# Designing a minibinder for a methionine-rich helical surface

How does a small protein grip a surface made largely of flexible, oily side chains? The nucleoid-associated protein UABAM_01441 from Uabimicrobium amorphum poses this problem, with helices that mix methionines and phenylalanines with glutamines and charged residues.

The target sequence: MFGNMFEQMQKAQQEMMKIQSELKNKTVEASVGGGKVIATANGNQQIVKVHIDPELMAEDPEFLEDMIVAAVNQALEKSKNLFQKEMSQLTNGLDVNNIMKMFQK

The starting 79-residue minibinder: SSSRRARRVVAIMVAFLRKHFGPGGGLEELRRSSDDERLERFRRIAERETDPDERLVVQLLIRLLRKHPLLVDYIIRAA

Co-folded model of the target and the binder:
């Protein structure tokens, strides 16, 4: 039996929500075109900023669109890696076998 | 660094998922499922579950899925 399980789960939820909140405050960047387009993502896989060098505003719109897509996709890949790195702290070395026994009566 | 409680509760959720979805490729199906499909499956378990501890676990999964679906996805994949 899990004893005071309700209280433990409420506190664990608060701790996990805090980790997720902290991930929103961490950022990664990806750039294309030698830095002319820079996409920034947070640790929750959200794009939070795109910077475009003003020189690109005079170029073919399709060229600019392609650079934005590339920068965004690269930033999102870096964000996924950051998320996985931070979440691994919750799952590395878990011993589930003893807990599985608690579900058998 | 002092996330021992969170790690223990994650282990409890993984154990729950393995019990309810482990046989017959259920975990793989759950990994491919949308957040809405996952929520429906968890709600069905909550409806029929009579063990108060197991009901608390699935209710936590439901709550986390609504607020933090990326976290639940990670836990499902860890199971």
């Amino acid at each position: 039996m899990f004893g005071n399980m309700f209280e433990q789960m409420q506190k664990a939820q608060q701790e996990m929500m805090k980790i997720q909140s902290e991930l929103k405050n961490k950022t990664v960047e990806a750039s294309v075109g030698g830095g002319k387009v820079i996409a920034t993502a947070n640790g929750n896989q959200q794009i939070v900023k795109v910077h475009i060098d003003p020189e690109l505003m005079a170029e073919d719109p399709e060229f600019l669109e392609d650079m934005i897509v590339a920068a965004v996709n690269q930033a999102l890949e870096k964000s996924k890696n950051l998320f996985q790195k931070e979440m691994s702290q919750l799952t590395n070395g878990l011993d589930v076998n003893n807990i599985m026994k608690m579900f058998q009566k | 660094s002092s996330s021992r409680r969170a790690r223990r509760v994650v282990a409890i959720m993984v154990a729950f998922l393995r019990k309810h979805f482990g046989p017959g490729g259920g975990l793989e199906e759950l990994r491919r499922s949308s957040d809405d499909e996952r929520l429906e499956r968890f709600r069905r378990i909550a409806e029929r579950e009579t063990d108060p501890d197991e009901r608390l676990v699935v209710q936590l999964l439901i709550r986390l899925l609504r607020k933090h679906p990326l976290l639940v996805d990670y836990i499902i994949r860890a199971a």

Every structure and binding effect here is inferred by computation, not observed in an experiment. Each variant makes replacements in the incumbent, the best binder so far, and is carried forward only if it outperforms that design.

## 1. What does Leu70 to Phe do?

The variant underperforms in silico. Leu70, in the binder's fifth helix, rests against target Gln45 and Phe83. With Phe, no reliable pose emerges, so poor accommodation of the rigid ring is only a possible explanation.

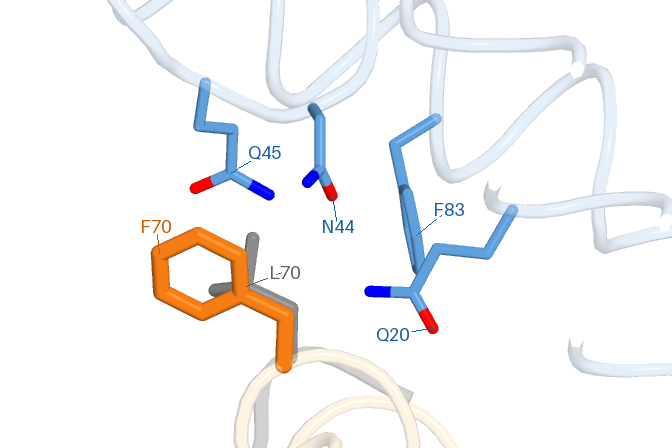
Leu70 to Phe near target Gln45 and Phe83, with the old side chain gray, the new one orange and target residues blue. In every panel, a dashed line is a polar contact in that particular model; the text goes by what most predictions agree on, which may be fewer bonds.

## 2. How does Glu54 to Gly fare?

Predicted binding is about the same. Glu54, in helix 4, lies against target Phe103, which Gly only grazes. That contact appears dispensable.

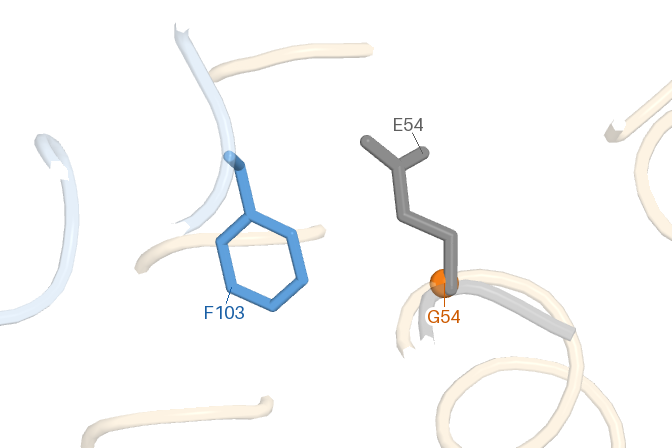
Glu54 to Gly beside target Phe103.

## 3. What follows from Phe16 to Lys?

This replacement is predicted to weaken binding greatly. Phe16, in helix 1, meets target Phe103, while the Lys variant has no dependable pose. A charged amine is probably a poor substitute for a ring in this nonpolar setting.

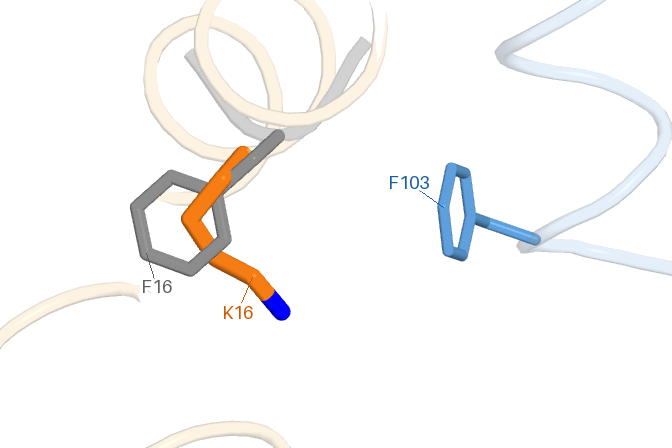
Phe16 to Lys beside target Phe103.

## 4. What about His68 to Met?

The modelled interaction gets much stronger, and this variant becomes the incumbent. From its loop, His68 touches target Met17 and Gln20. Met keeps both and adds target Met16, which binder Val9 and Leu64 now also reach. A flexible, nonpolar chain plausibly fits among the methionines better than a polar ring, outweighing contacts lost at binder Val57 and Ala78.

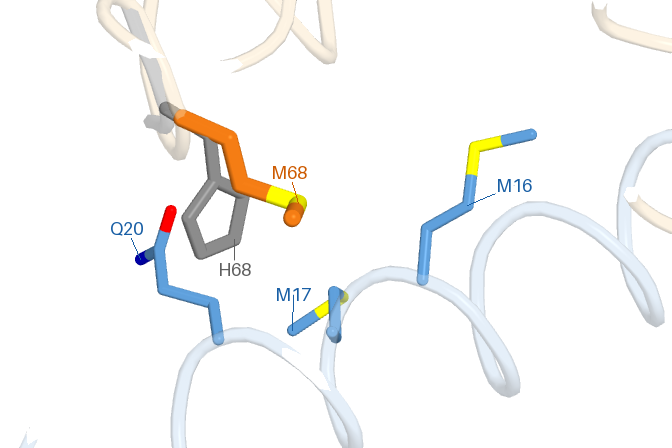
His68 to Met with target Met16, Met17 and Gln20.

## 5. How do Ser2 to Arg, Arg5 to Thr, Val14 to Ile and Arg63 to Gln combine?

Together they outperform the incumbent in silico, and all are carried forward. Arg2, in the opening loop, gains a hydrogen bond to target Gln89. In helix 1, Thr5 still touches target Gln8, giving up Arg's salt bridge to target Glu15 but also its closeness to the like-charged target Lys11. Ile14 keeps the contact with target Val96, and Gln63 the hydrogen bond to target Gln13. Relief of repulsion may help, but no replacement can be credited alone.

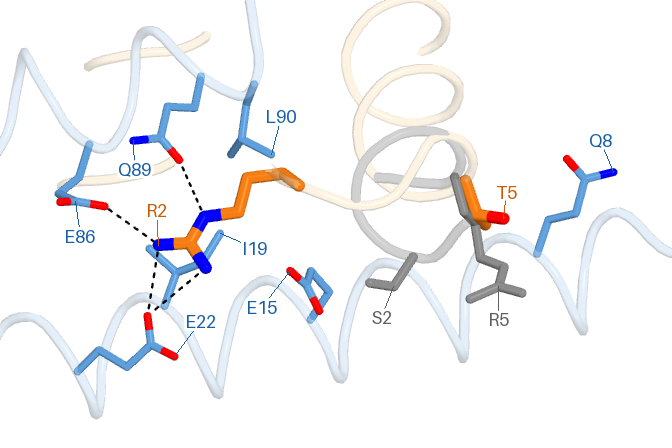
Arg5 to Thr and Ser2 to Arg near target Gln8, Glu15, Glu22 and Gln89.

## 6. What comes of Arg7 to Leu, Ala15 to Arg, Asp53 to Pro and Tyr74 to Gln?

The variant underperforms badly in silico, with no trustworthy pose. In the incumbent, Arg7 hydrogen-bonds to the target backbone at Gln89 and Asn92, and Ala15 nestles against target Ile99, Met100 and Phe103. Asp53 touches target Phe2 and Met5, and Tyr74 lies along target Phe83, Met87 and Thr91. Lost hydrogen bonds, a bulky charge in an oily patch or a proline-strained helix could each contribute.

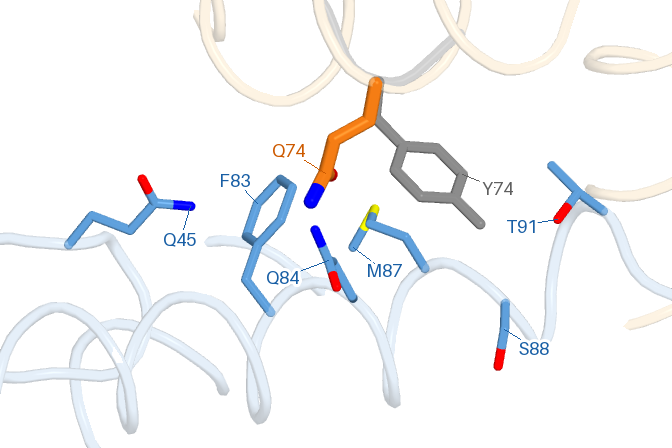
Tyr74 to Gln, laid onto the earlier design's pose, near target Phe83, Met87 and Thr91.

## 7. What happens with Met13 to Phe?

The modelled interaction gets weaker. Both side chains reach from helix 1 to target Met16, but other contacts shift: binder Thr5 loses target Gln8, Asp53 loses target Phe2, and Val57 trades target Met9 for Met5. The stiffer ring may disturb the surrounding fit.

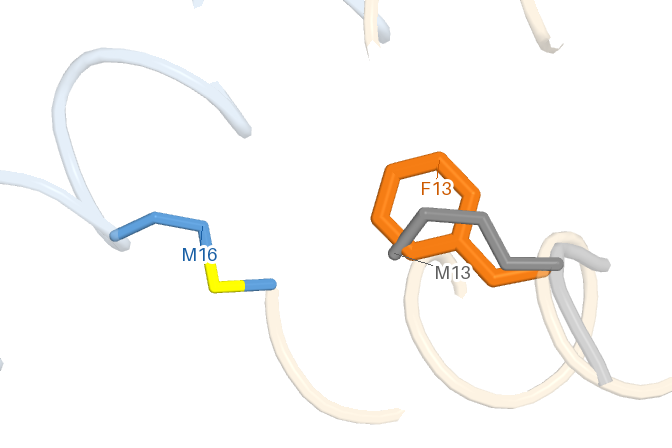
Met13 to Phe beside target Met16.

## 8. Does Arg31 to Lys matter?

The variant is level with the incumbent in silico. This helix 2 position keeps its charge and has no lasting target contact with either residue.

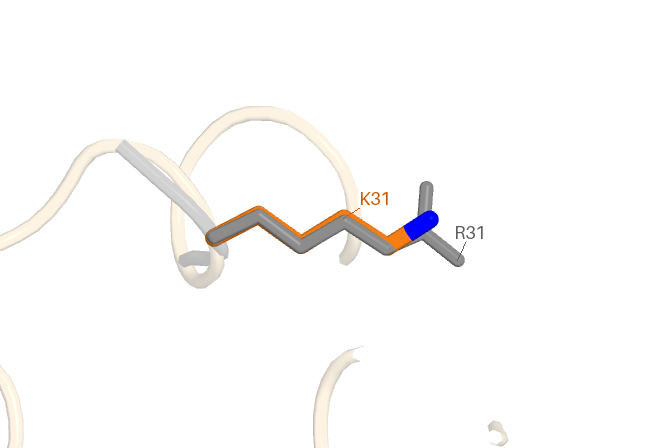
Arg31 to Lys, with no target residue close enough to draw.

## 9. What do Arg2 to Lys, Lys19 to Gln, Asp53 to Tyr and Leu71 to Thr do together?

Predicted binding hardly moves. Lys2 lets go of target Gln89, and Gln19 still touches target Phe103 but loses the hydrogen bond to its backbone. Tyr53 exchanges target Phe2 for Met102 and Phe103 while keeping Met5. Thr71 only brushes target Met16, where Leu packed. Gains and losses may cancel, or each may be small.

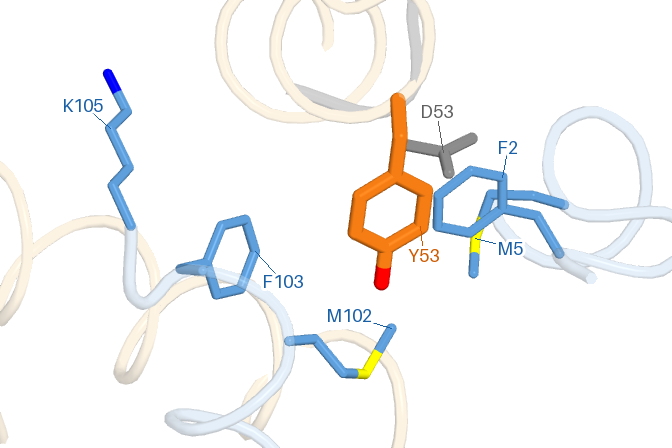
Asp53 to Tyr near target Phe2, Met5, Met102 and Phe103.

## 10. How does Ile14 to Leu compare?

The modelled interaction holds steady. Both isomers sit against target Val96, suggesting that this helix 1 position tolerates different branching.

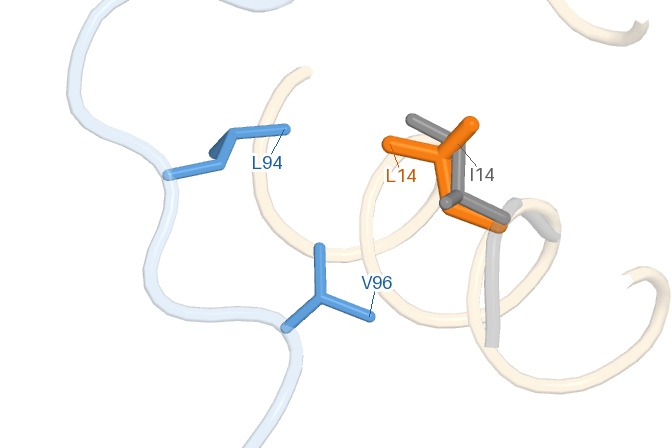
Ile14 to Leu near target Leu94 and Val96.

## 11. And Asp53 to Ala?

No clear change in binding is predicted. Ala, in helix 4, retains target Met5 and releases target Phe2, which binder Leu56 picks up. The acidic group seems unnecessary.

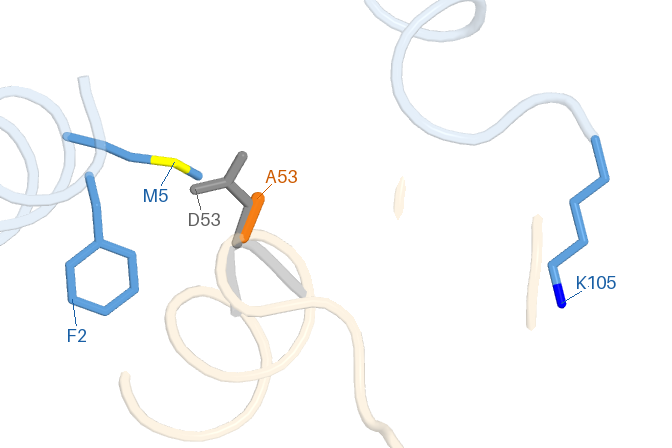
Asp53 to Ala near target Phe2 and Met5.

## 12. Where does Lys19 to Tyr lead?

The two designs perform alike in silico. Tyr, in helix 1, preserves both the packing against target Phe103 and the hydrogen bond to its backbone, so the positive charge appears optional.

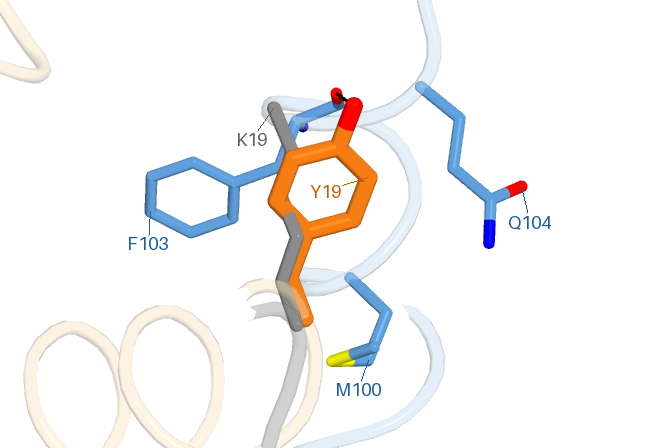
Lys19 to Tyr near target Met100, Phe103 and Gln104.

## 13. What is the effect of Tyr74 to His?

Predicted binding stays much as it was. In helix 5, His keeps Tyr's hydrogen bond to target Thr91 and adds one to the backbone of target Met87, but no longer reaches target Phe83. The polar gain may merely offset the lost packing.

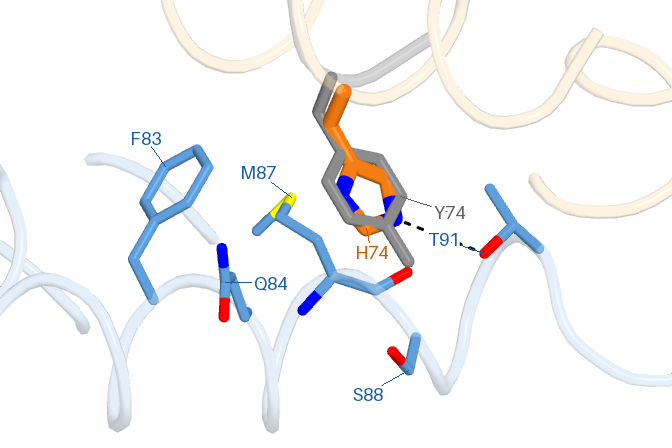
Tyr74 to His near target Phe83, Met87 and Thr91.

## 14. What is the effect of Tyr74 to Met?

This replacement is predicted to strengthen binding and joins the incumbent. Met gives up target Thr91, hydrogen bond included, and lies along target Phe83, Gln84, Met87 and Ser88. Set beside Tyr and His, it suggests that pliable nonpolar packing is worth more here than hydrogen bonding, although contacts also shift in the binder's first helix.

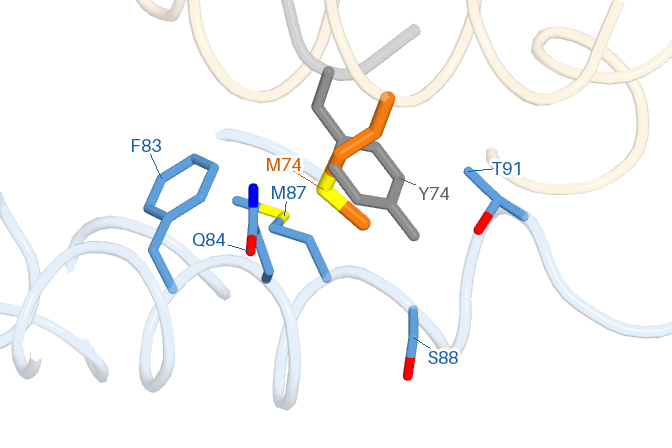
Tyr74 to Met with target Phe83, Gln84, Met87 and Ser88.

## 15. How does Ala6 to Tyr turn out?

The modelled interaction gets far weaker. Ala6, in helix 1, sits against target Ala12, Glu15 and Met16, with a backbone hydrogen bond to Glu15. Tyr reaches target Leu90 but loses that bond and the Ala12 contact, while binder Arg7 loses target Leu90. The large ring probably wedges apart closely fitted helices.

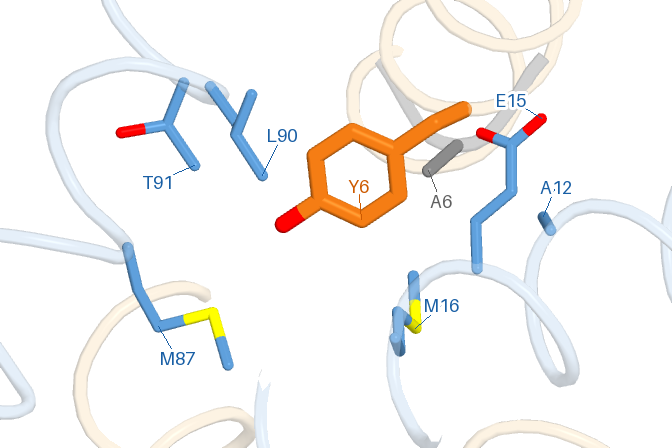
Ala6 to Tyr among target Ala12, Glu15, Met16 and Leu90.

## 16. What results from Val9 to Gly, Val10 to Ser, Ile14 to Thr and Pro52 to Ser?

The variant underperforms by a wide margin in silico, and no pose can be trusted. In the incumbent, Val9 meets target Gln8, Met9 and Ala12, and Val10 meets target Thr91 and Leu94. Ile14 covers target Val96, and Pro52 touches target Phe2. Every replacement removes nonpolar surface, and Gly may also loosen helix 1, but their shares cannot be separated.

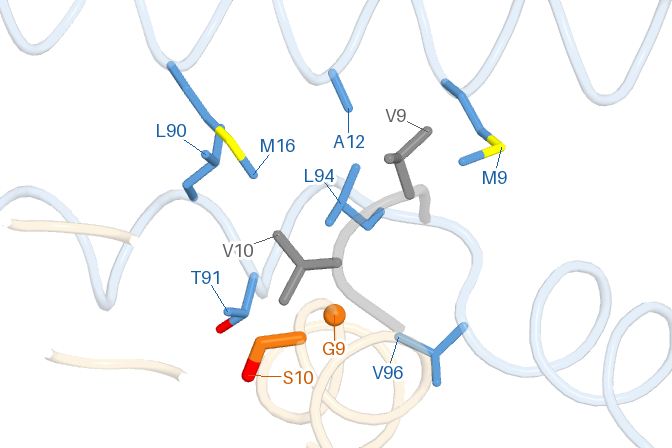
Val10 to Ser and Val9 to Gly near target Met9, Ala12, Thr91 and Leu94.

## 17. What does Lys19 to Phe change?

Predicted binding is essentially unchanged. Phe touches target Phe103, as Lys does in the incumbent. As with Tyr, a ring here brings no evident advantage.

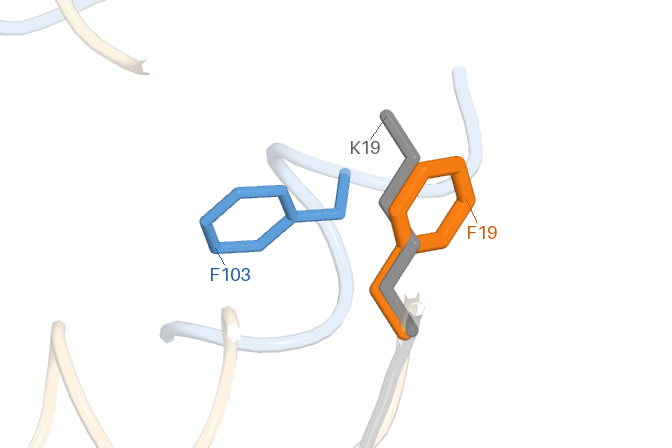
Lys19 to Phe beside target Phe103.

## What does this target want from a binder?

The best design is variant 14, which has a confidently predicted interface and far outperforms the start in silico. It carries Arg2, Thr5, Ile14, Gln63, Met68 and Met74.

Its sequence: SRSRTARRVVAIMIAFLRKHFGPGGGLEELRRSSDDERLERFRRIAERETDPDERLVVQLLIQLLRKMPLLVDMIIRAA

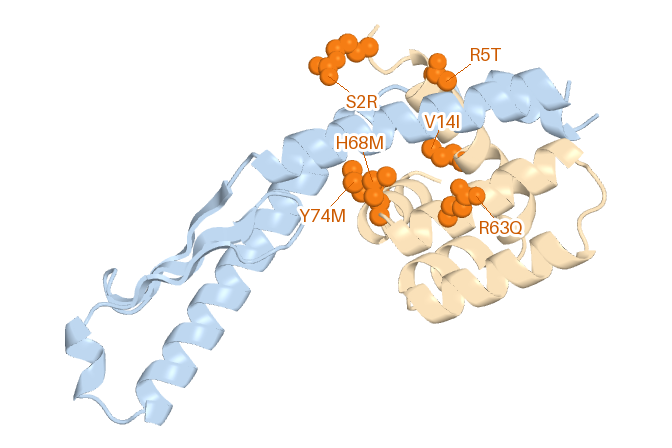
The final complex, with the target pale blue, the binder pale orange and side chains that differ from the start as orange spheres.

The predictions favor a close-fitting, largely nonpolar face. Binder helix 1 carries much of it: small Ala6 against target Ala12 and Glu15, valines at 9 and 10, Ile or Leu at 14 against target Val96, and Ala15 and Phe16 against target Phe103. In helix 4, binder Leu56, Val57 and Leu60 cover target Met5, Phe6 and Met9. Flexible methionine is preferred at binder position 68, beside target Met16 and Met17, and at 74, beside target Phe83 and Met87.

Polar contacts accompany this packing, with binder Arg7 bonding to the target backbone and Arg2 now pairing with target Glu22, though neither is tested alone. Binder positions 19, 31, 53 and 54 tolerate the single replacements tried.

The predictions argue against Tyr at binder position 6, Phe at 13 or 70, and Lys at 16. They also disfavor stripping nonpolar side chains from several interface positions at once.